The target is an HPt domain-containing protein from Chromobacterium.

Target sequence: MMKSEYEGNNVSHSVLRMAIERIQADFLRLSMLFESGDYDGMINISHSLAGLSLYLNLEDLAACCSEIENISLRRDVERVKEEMENLREKVRCAMDILKDRIISEGQKE

Starting minibinder sequence: SLQELMDIKEILERLYDDIRTGNAPKQTIDDFWELLSEFEAYLKRIRKSGEYPDEIQELLDMVDEYKQWLRDNP

Co-folded model of the target and the binder:
């Protein structure tokens, strides 16, 4: 009987851990793209990260990513810089939220 | 900025530790190799500016170390 209950708990746990690592990796990618001035790359990564954030009910991170996508489309360099600083904070908050969810789901080894 | 480089370093260190201790899924490990390669290319580009040469070299050495570990522990 390991499939139904184990799969539910394990999949949710594994999905949350994967999300933590994916969000951090995508934040690094956005940071490097911003420093390189690659706004097309920023559009693609921020769009993907907004979708993941919505799936995980991370509203603040999703809103920040959507704003970065929109201002990158406009090439609004000054606004992108400001919103990247906001993104760093929202990523930190999201990490705390996801870690708390892992604890609440009953962690396994 | 230097602080941004150090922030990136810190995140990479956390990801690497998760991988080394077996706490990361396989897709994260594959993505990590690619991320290290992207970071390496980025460091080589900003190295041309001449800013933070010692710090950039330390980070390039770190990338080489992480890539070597991944090659040795597939």
């Amino acid at each position: 009987m390991m499939k139904s209950e184990y799969e539910g708990n394990n999949v949710s746990h594994s999905v949350l851990r994967m999300a933590i690592e994916r969000i951090q990796a995508d934040f690094l990618r956005l940071s490097m793209l911003f420093e390189s001035g690659d706004y097309d790359g920023m559009i693609n990564i921020s769009h993907s990260l907004a979708g993941l954030s919505l799936y995980l009910n991370l509203e603040d991170l999703a809103a920040c990513c959507s704003e970065i996508e929109n201002i990158s489309l406009r090439r609004d360099v000054e606004r992108v810089k400001e919103e990247m600083e906001n993104l760093r904070e929202k990523v930190r908050c999201a990490m705390d939220i996801l870690k708390d969810r892992i604890i609440s789901e009953g962690q396994k080894e | 900025s230097l602080q941004e480089l150090m922030d990136i370093k810190e995140i990479l260190e956390r990801l690497y530790d998760d991988i080394r201790t077996g706490n990361a899924p396989k897709q994260t490990i594959d993505d990590f190799w690619e991320l290290l390669s992207e970071f390496e290319a980025y460091l080589k580009r900003i190295r041309k500016s001449g800013e933070y040469p010692d710090e950039i070299q330390e980070l390039l050495d770190m990338v080489d170390e992480y890539k070597q570990w991944l090659r040795d522990n597939p």

All structures and outcomes here come from computed predictions, not from laboratory measurements.

## Round 1

With the starting binder as the reference, what do the mutations Ile8Val/Glu38Gln do?

They are predicted to impair binding. In the reference, binder Ile8 rests against target Leu28, and binder Glu38 forms a salt bridge with target Arg29. Shortening one and neutralizing the other may weaken those contacts, but the variant cannot be placed reliably on the target. The reference stays.

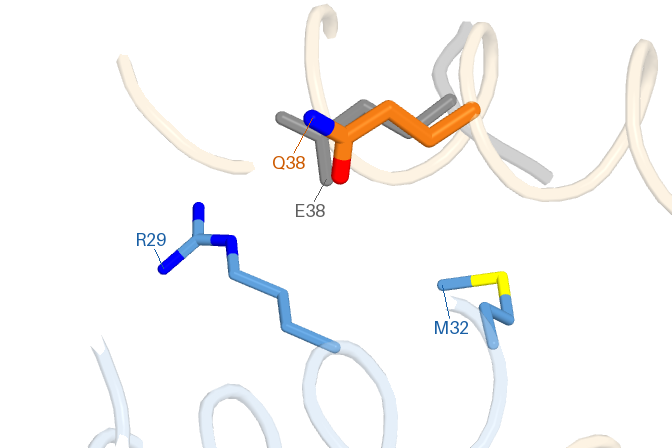
Glu38Gln near target Arg29 and Met32, with the old side chain gray, the new one orange and target residues blue. These views use one predicted model apiece and draw its polar contacts as dashes; only those that persist from model to model count as bonds in the text.

## Round 2

How does the binder fare with Asp31Glu?

Predicted binding is about the same. Asp31, on the binder's second helix, pairs with target Arg22. Glutamate preserves the negative charge, although the modelled complex is too uncertain to show whether the bridge survives. The mutation is not kept.

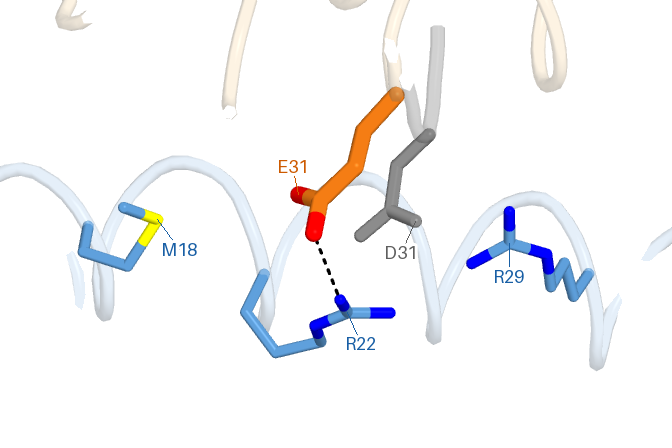
Asp31Glu with target Met18, Arg22 and Arg29.

## Round 3

What follows from Glu34Gln/Leu35Tyr?

This pair is expected to hurt and is dropped. Binder Glu34 only grazes target Arg29, whereas binder Leu35 sits against target Ala25, Leu28 and Arg29. A bulkier, more polar tyrosine may fit that patch poorly, but there is no dependable structure to confirm it.

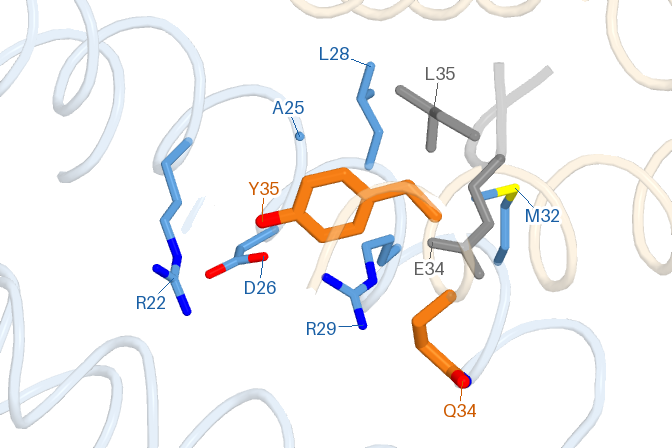
Glu34Gln/Leu35Tyr near target Ala25, Leu28 and Arg29.

## Round 4

Does Leu15Val/Asn23Ala change the prediction?

Yes, it is predicted to impair binding, so the reference stands. Leu15 on the binder's first helix lies against target Glu21, which the binder's loop residue Asn23 hardly reaches. Valine is shorter and less suited to helices than leucine, a possible cause, though the variant's placement is uncertain.

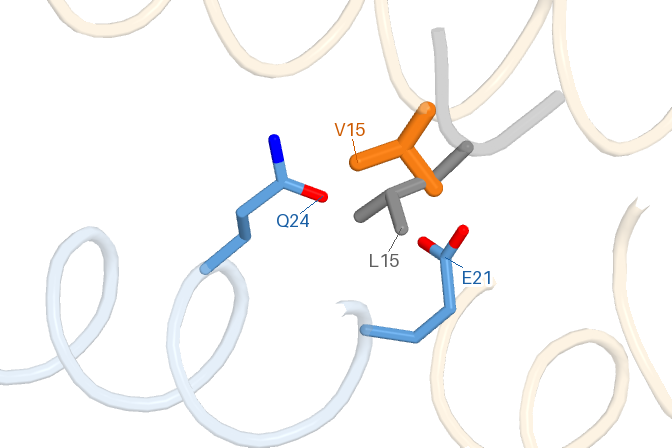
Leu15Val beside target Glu21 and Gln24.

## Round 5

What is the effect of the aromatic pair Ile8Phe/Glu34Tyr?

Little difference is expected. Binder Phe8 keeps isoleucine's contact with target Leu28 and adds target Ser31, while binder Tyr34, like the glutamate, only brushes target Arg29. Binder Leu15 also gains target Ala25. The extra contacts bring no clear benefit, and neither mutation is retained.

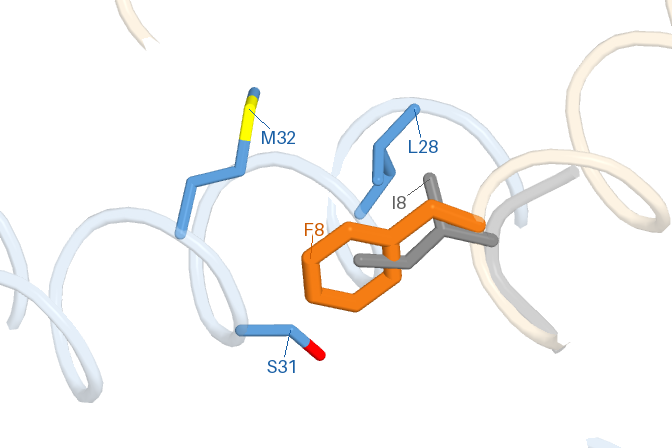
Ile8Phe with target Leu28, Ser31 and Met32.

## Round 6

How does Glu4Asn/Glu38Val compare with the reference?

It is expected to hurt and is set aside. Binder Glu4 lies near the similarly charged target Glu35, so neutralizing it could ease repulsion. However, valine at binder position 38 cannot form the salt bridge to target Arg29. That loss may dominate, though no trustworthy bound arrangement emerges.

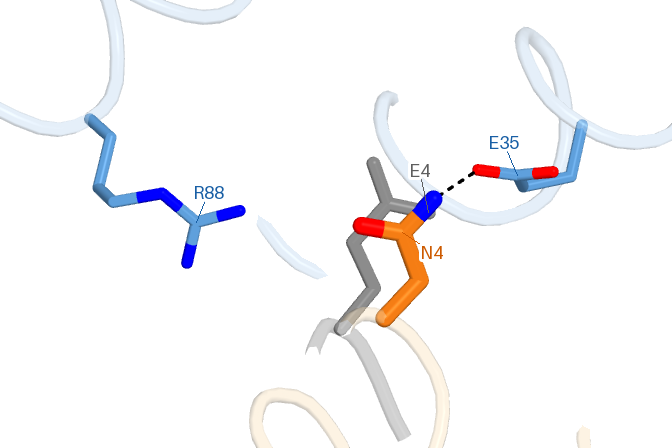
Glu4Asn with target Glu35 and Arg88.

## Round 7

What happens with Glu4Trp/Arg14Glu on the first helix?

The pair is predicted to improve binding and becomes the reference. Binder Trp4 replaces an acid near target Glu35 with a ring that covers target Ser31, Met32 and Glu35. Binder Glu14 keeps arginine's hydrogen bond to target Gln24 and adds a salt bridge to target Lys99. Better packing and better charge matching could both contribute.

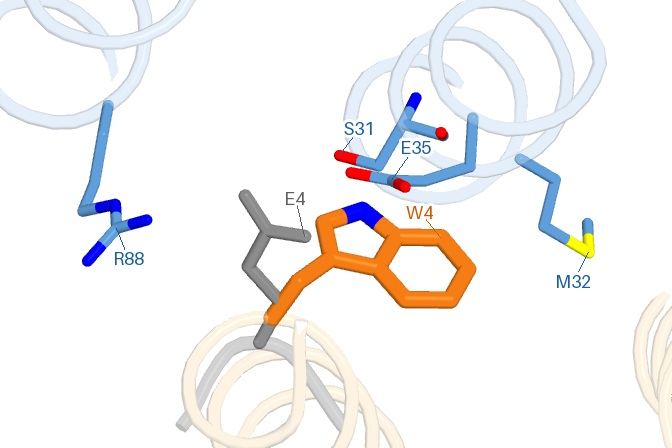
Glu4Trp with target Ser31, Met32, Glu35 and Arg88.

## Round 8

Where does Thr28Lys/Leu35Phe leave the design?

It is predicted to impair binding severely and is discarded. In the reference, binder Thr28 contacts target Glu21, and binder Leu35 occupies the patch around target Ala25. Lysine might seem a good partner for glutamate, but the larger side chains may crowd the interface. The variant has no reliable pose to check this against.

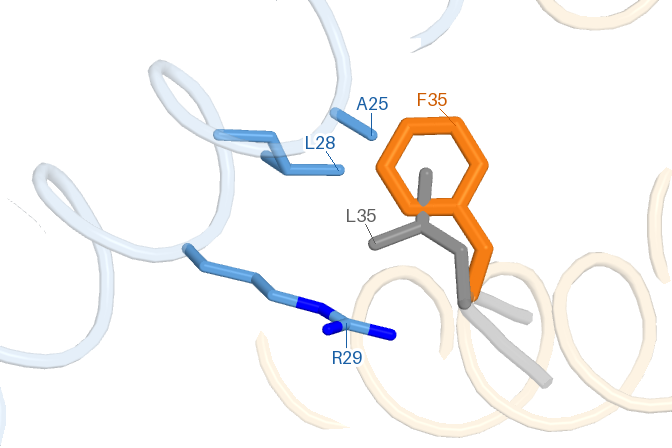
Leu35Phe with target Ala25, Leu28 and Arg29.

## Round 9

What comes of Leu35Asp/Phe39Asp?

These mutations are expected to hurt greatly, leaving the reference unchanged. Binder Leu35 and Phe39 cover a largely nonpolar surface that includes target Ala25 and Met32. Burying short, charged aspartates there is probably costly, and the variant finds no convincing position on the target.

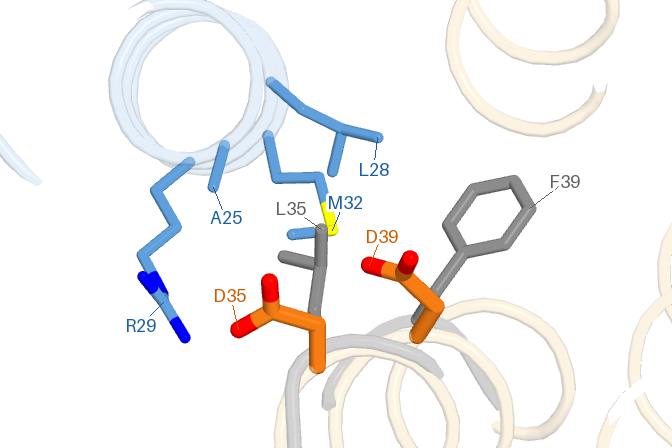
Leu35Asp/Phe39Asp laid onto the reference's pose, with target Ala25, Leu28, Arg29 and Met32.

## Round 10

How does the single mutation Phe39Val fare?

It is predicted to improve binding greatly, giving a new reference. Binder Val39 touches target Met32, as phenylalanine does. Elsewhere, binder Asp7 gains target Phe27, binder Ile8 loses target Leu28, and binder Glu14 loses its hydrogen bond to target Gln24. These shifts do not explain so large a gain; perhaps the smaller nonpolar side chain lets the helices settle better.

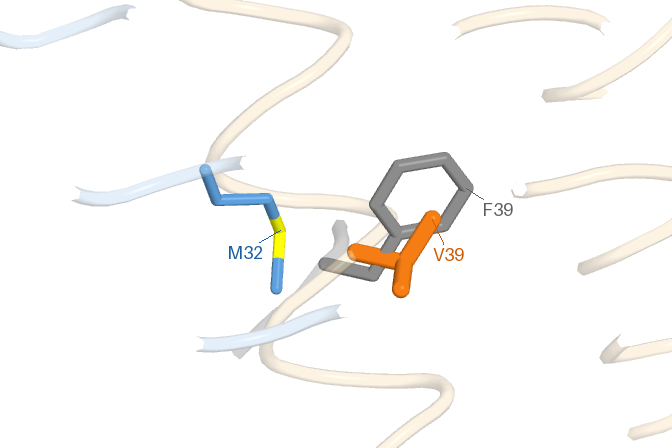
Phe39Val beside target Met32.

## Round 11

What does Glu14Tyr/Glu38Trp do?

It is expected to hurt and is not carried forward. Binder Tyr14 lies against target Ile20 and Gln24, and binder Trp38 against target Arg29, Met32 and Leu33, but the glutamates' salt bridges to target Lys99 and Arg29 disappear. Neither the added packing nor a new bridge from binder Asp18 to target Arg17 appears to compensate.

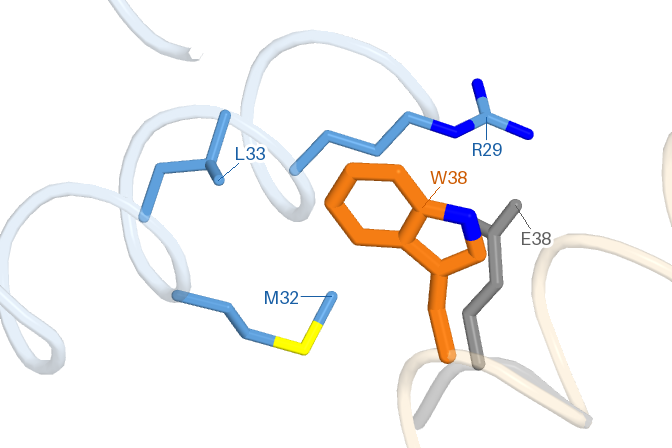
Glu38Trp with target Arg29, Met32 and Leu33.

## Round 12

Does Leu15Arg/Thr28Ser make a difference?

Yes, it is expected to help, and it becomes the reference. Leucine at binder position 15 simply leans on target Glu21 and Gln24, whereas arginine forms a salt bridge with the former and a hydrogen bond with the latter. Binder Ser28 trades threonine's packing against target Glu21 for a hydrogen bond. Binder Glu14 also regains target Gln24, while binder Leu35 loses target Arg29. Polar partners seem to suit this patch, though neither mutation is tested alone.

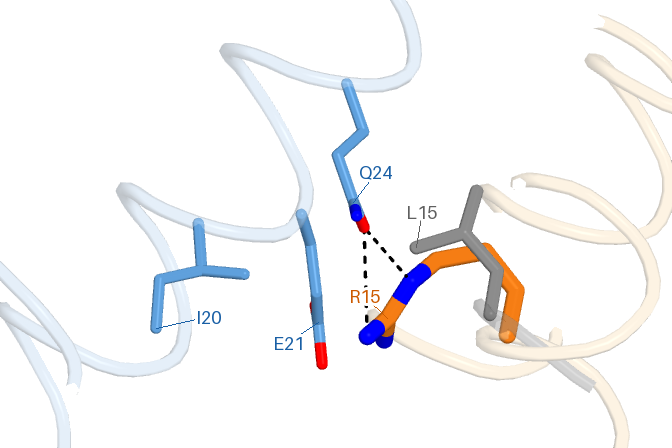
Leu15Arg with target Ile20, Glu21 and Gln24.

## Round 13

What is predicted for Trp4Leu/Met6Ile?

Binding is expected to stay about level, so the reference holds. Binder Leu4 keeps tryptophan's contacts with target Ser31 and Glu35 and adds target Met32, suggesting that a ring is not essential. Binder position 6 has no consistent target contact either way. Binder Ser1 gains hydrogen bonding to target Glu35, while binder Asp7 and Glu38 lose packing against target Arg88 and Arg29, respectively.

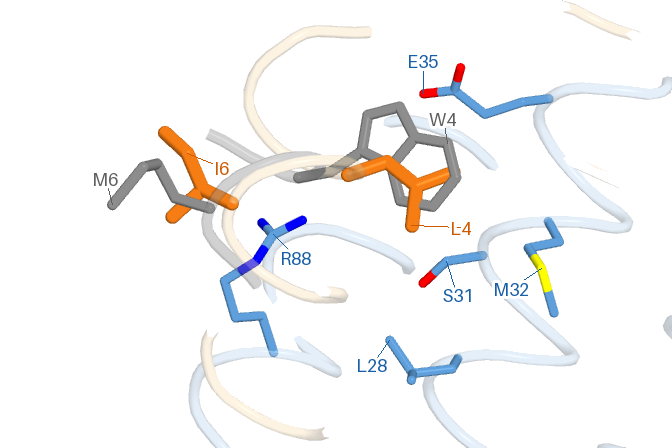
Trp4Leu/Met6Ile with target Ser31, Met32 and Glu35.

## Round 14

How does the design respond to Leu12Phe/Arg15His?

The pair is predicted to impair binding and is dropped. Binder position 12 only skims target Leu28 with either side chain. Binder His15 keeps the hydrogen bond to target Gln24 but, being mostly neutral, lacks arginine's salt bridge to target Glu21. That loss plausibly outweighs a new contact between binder Pro25 and target Met18.

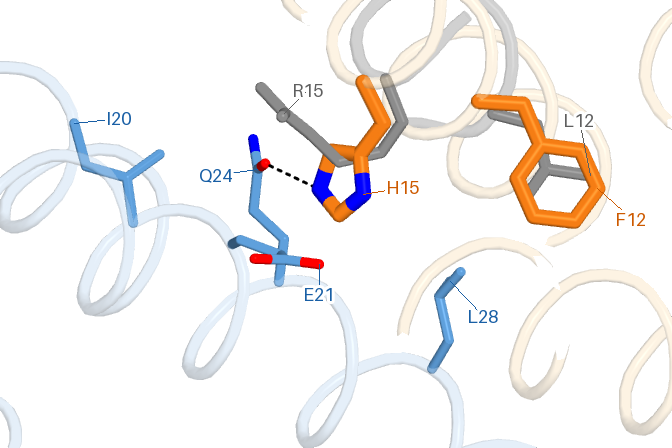
Leu12Phe/Arg15His with target Ile20, Glu21, Gln24 and Leu28.

## Round 15

What results from Arg15Lys/Leu35Val?

It is expected to hurt badly, and the reference remains. Binder Lys15 keeps the salt bridge to target Glu21 and hydrogen-bonds to that residue's backbone, but lacks arginine's packing there and its bond to target Gln24. Binder Ser28 loses its bond to target Glu21. Binder Val35, like leucine, touches target Ala25. A thinner polar network and valine's shorter reach may both matter.

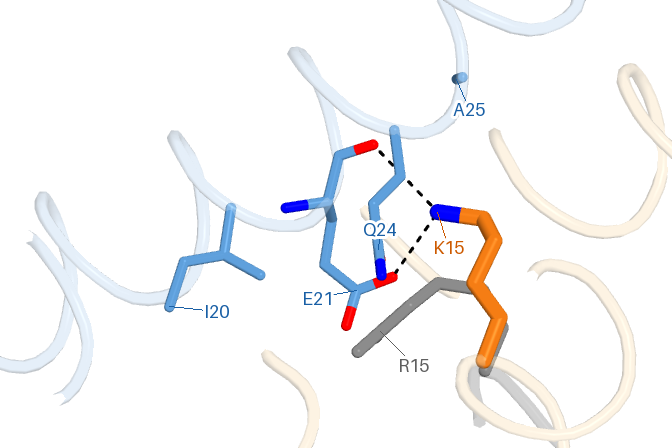
Arg15Lys with target Ile20, Glu21, Gln24 and Ala25.

## Round 16

How does Glu38Lys/Tyr42Glu on the second helix turn out?

It is predicted to impair binding sharply and is rejected. Binder Lys38 forfeits the salt bridge to target Arg29 and merely grazes target Met32. Binder Glu42 retains tyrosine's contact with target Met32 but not with target Glu35. Each new charge matches that of a former partner, so repulsion is plausible. Farther away, binder Arg15 loses its polar bonds to target Glu21 and Gln24, and binder Asp31 approaches the likewise negative target Glu21.

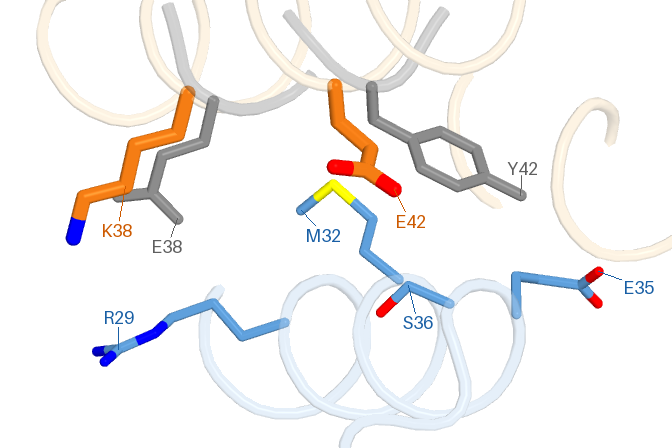
Glu38Lys/Tyr42Glu with target Arg29, Met32, Glu35 and Ser36.

## Round 17

What does lengthening a side chain with Asp7Glu do?

The mutation is expected to hurt and is not kept. Binder Glu7 preserves the packing and salt bridge with target Arg88 but loses aspartate's contact with target Phe27. Binder Trp4 gains target Leu28, while binder Glu38 loses packing against target Arg29. Since the charge is unchanged, the shorter acid probably fits better.

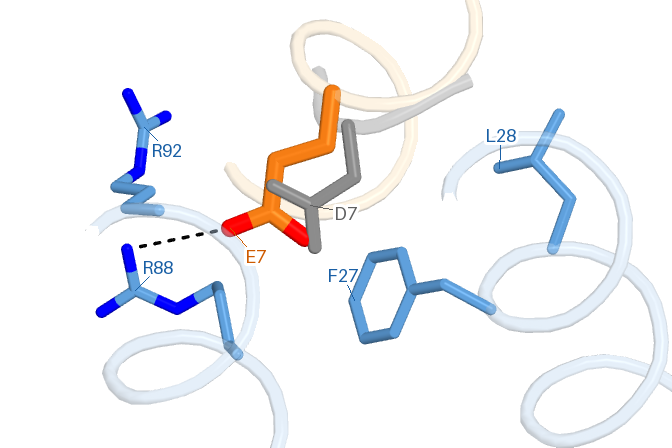
Asp7Glu with target Phe27, Leu28, Arg88 and Arg92.

## The best design

The reference from round 12 is best overall. It carries Glu4Trp/Arg14Glu/Leu15Arg/Thr28Ser/Phe39Val and is predicted to bind far better than the start, with a confidently modelled interface.

Final sequence: SLQWLMDIKEILEERYDDIRTGNAPKQSIDDFWELLSEVEAYLKRIRKSGEYPDEIQELLDMVDEYKQWLRDNP

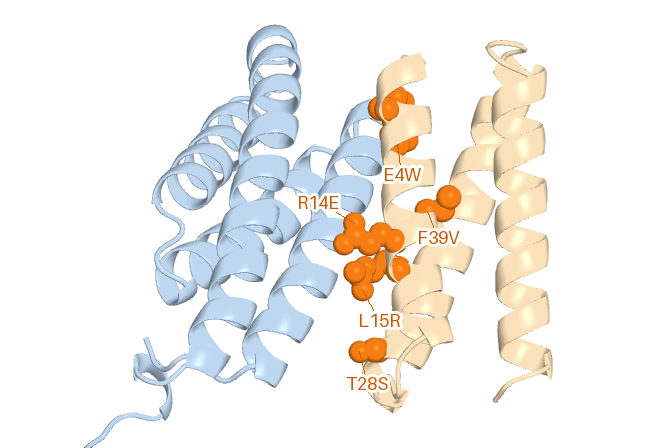
The whole final complex, with the target pale blue, the binder pale orange and side chains that differ from the start as orange spheres.

## What this target wants

The predictions favor a nonpolar center edged by complementary charges. Binder Ile11 rests on target Gln24, Phe27 and Leu28, binder Leu35 on target Ala25, and binder Val39 and Tyr42 on target Met32. Valine is strongly preferred to phenylalanine at binder position 39, while tryptophan or leucine appears to serve at position 4.

Around this center, they favor acids at binder positions 7, 14 and 38, facing target Arg88, Lys99 and Arg29, respectively, with aspartate preferred at 7. Binder Arg15 and Ser28 together suit the polar patch at target Glu21 and Gln24. Binder Arg45, never varied, hydrogen-bonds to target Ser36.

The predictions disfavor acids in the nonpolar center, trading the salt bridges for aromatic bulk, and replacing binder Arg15, Leu35 or Glu38. These cautions all rest on paired mutations, so the cost of each individual change remains uncertain.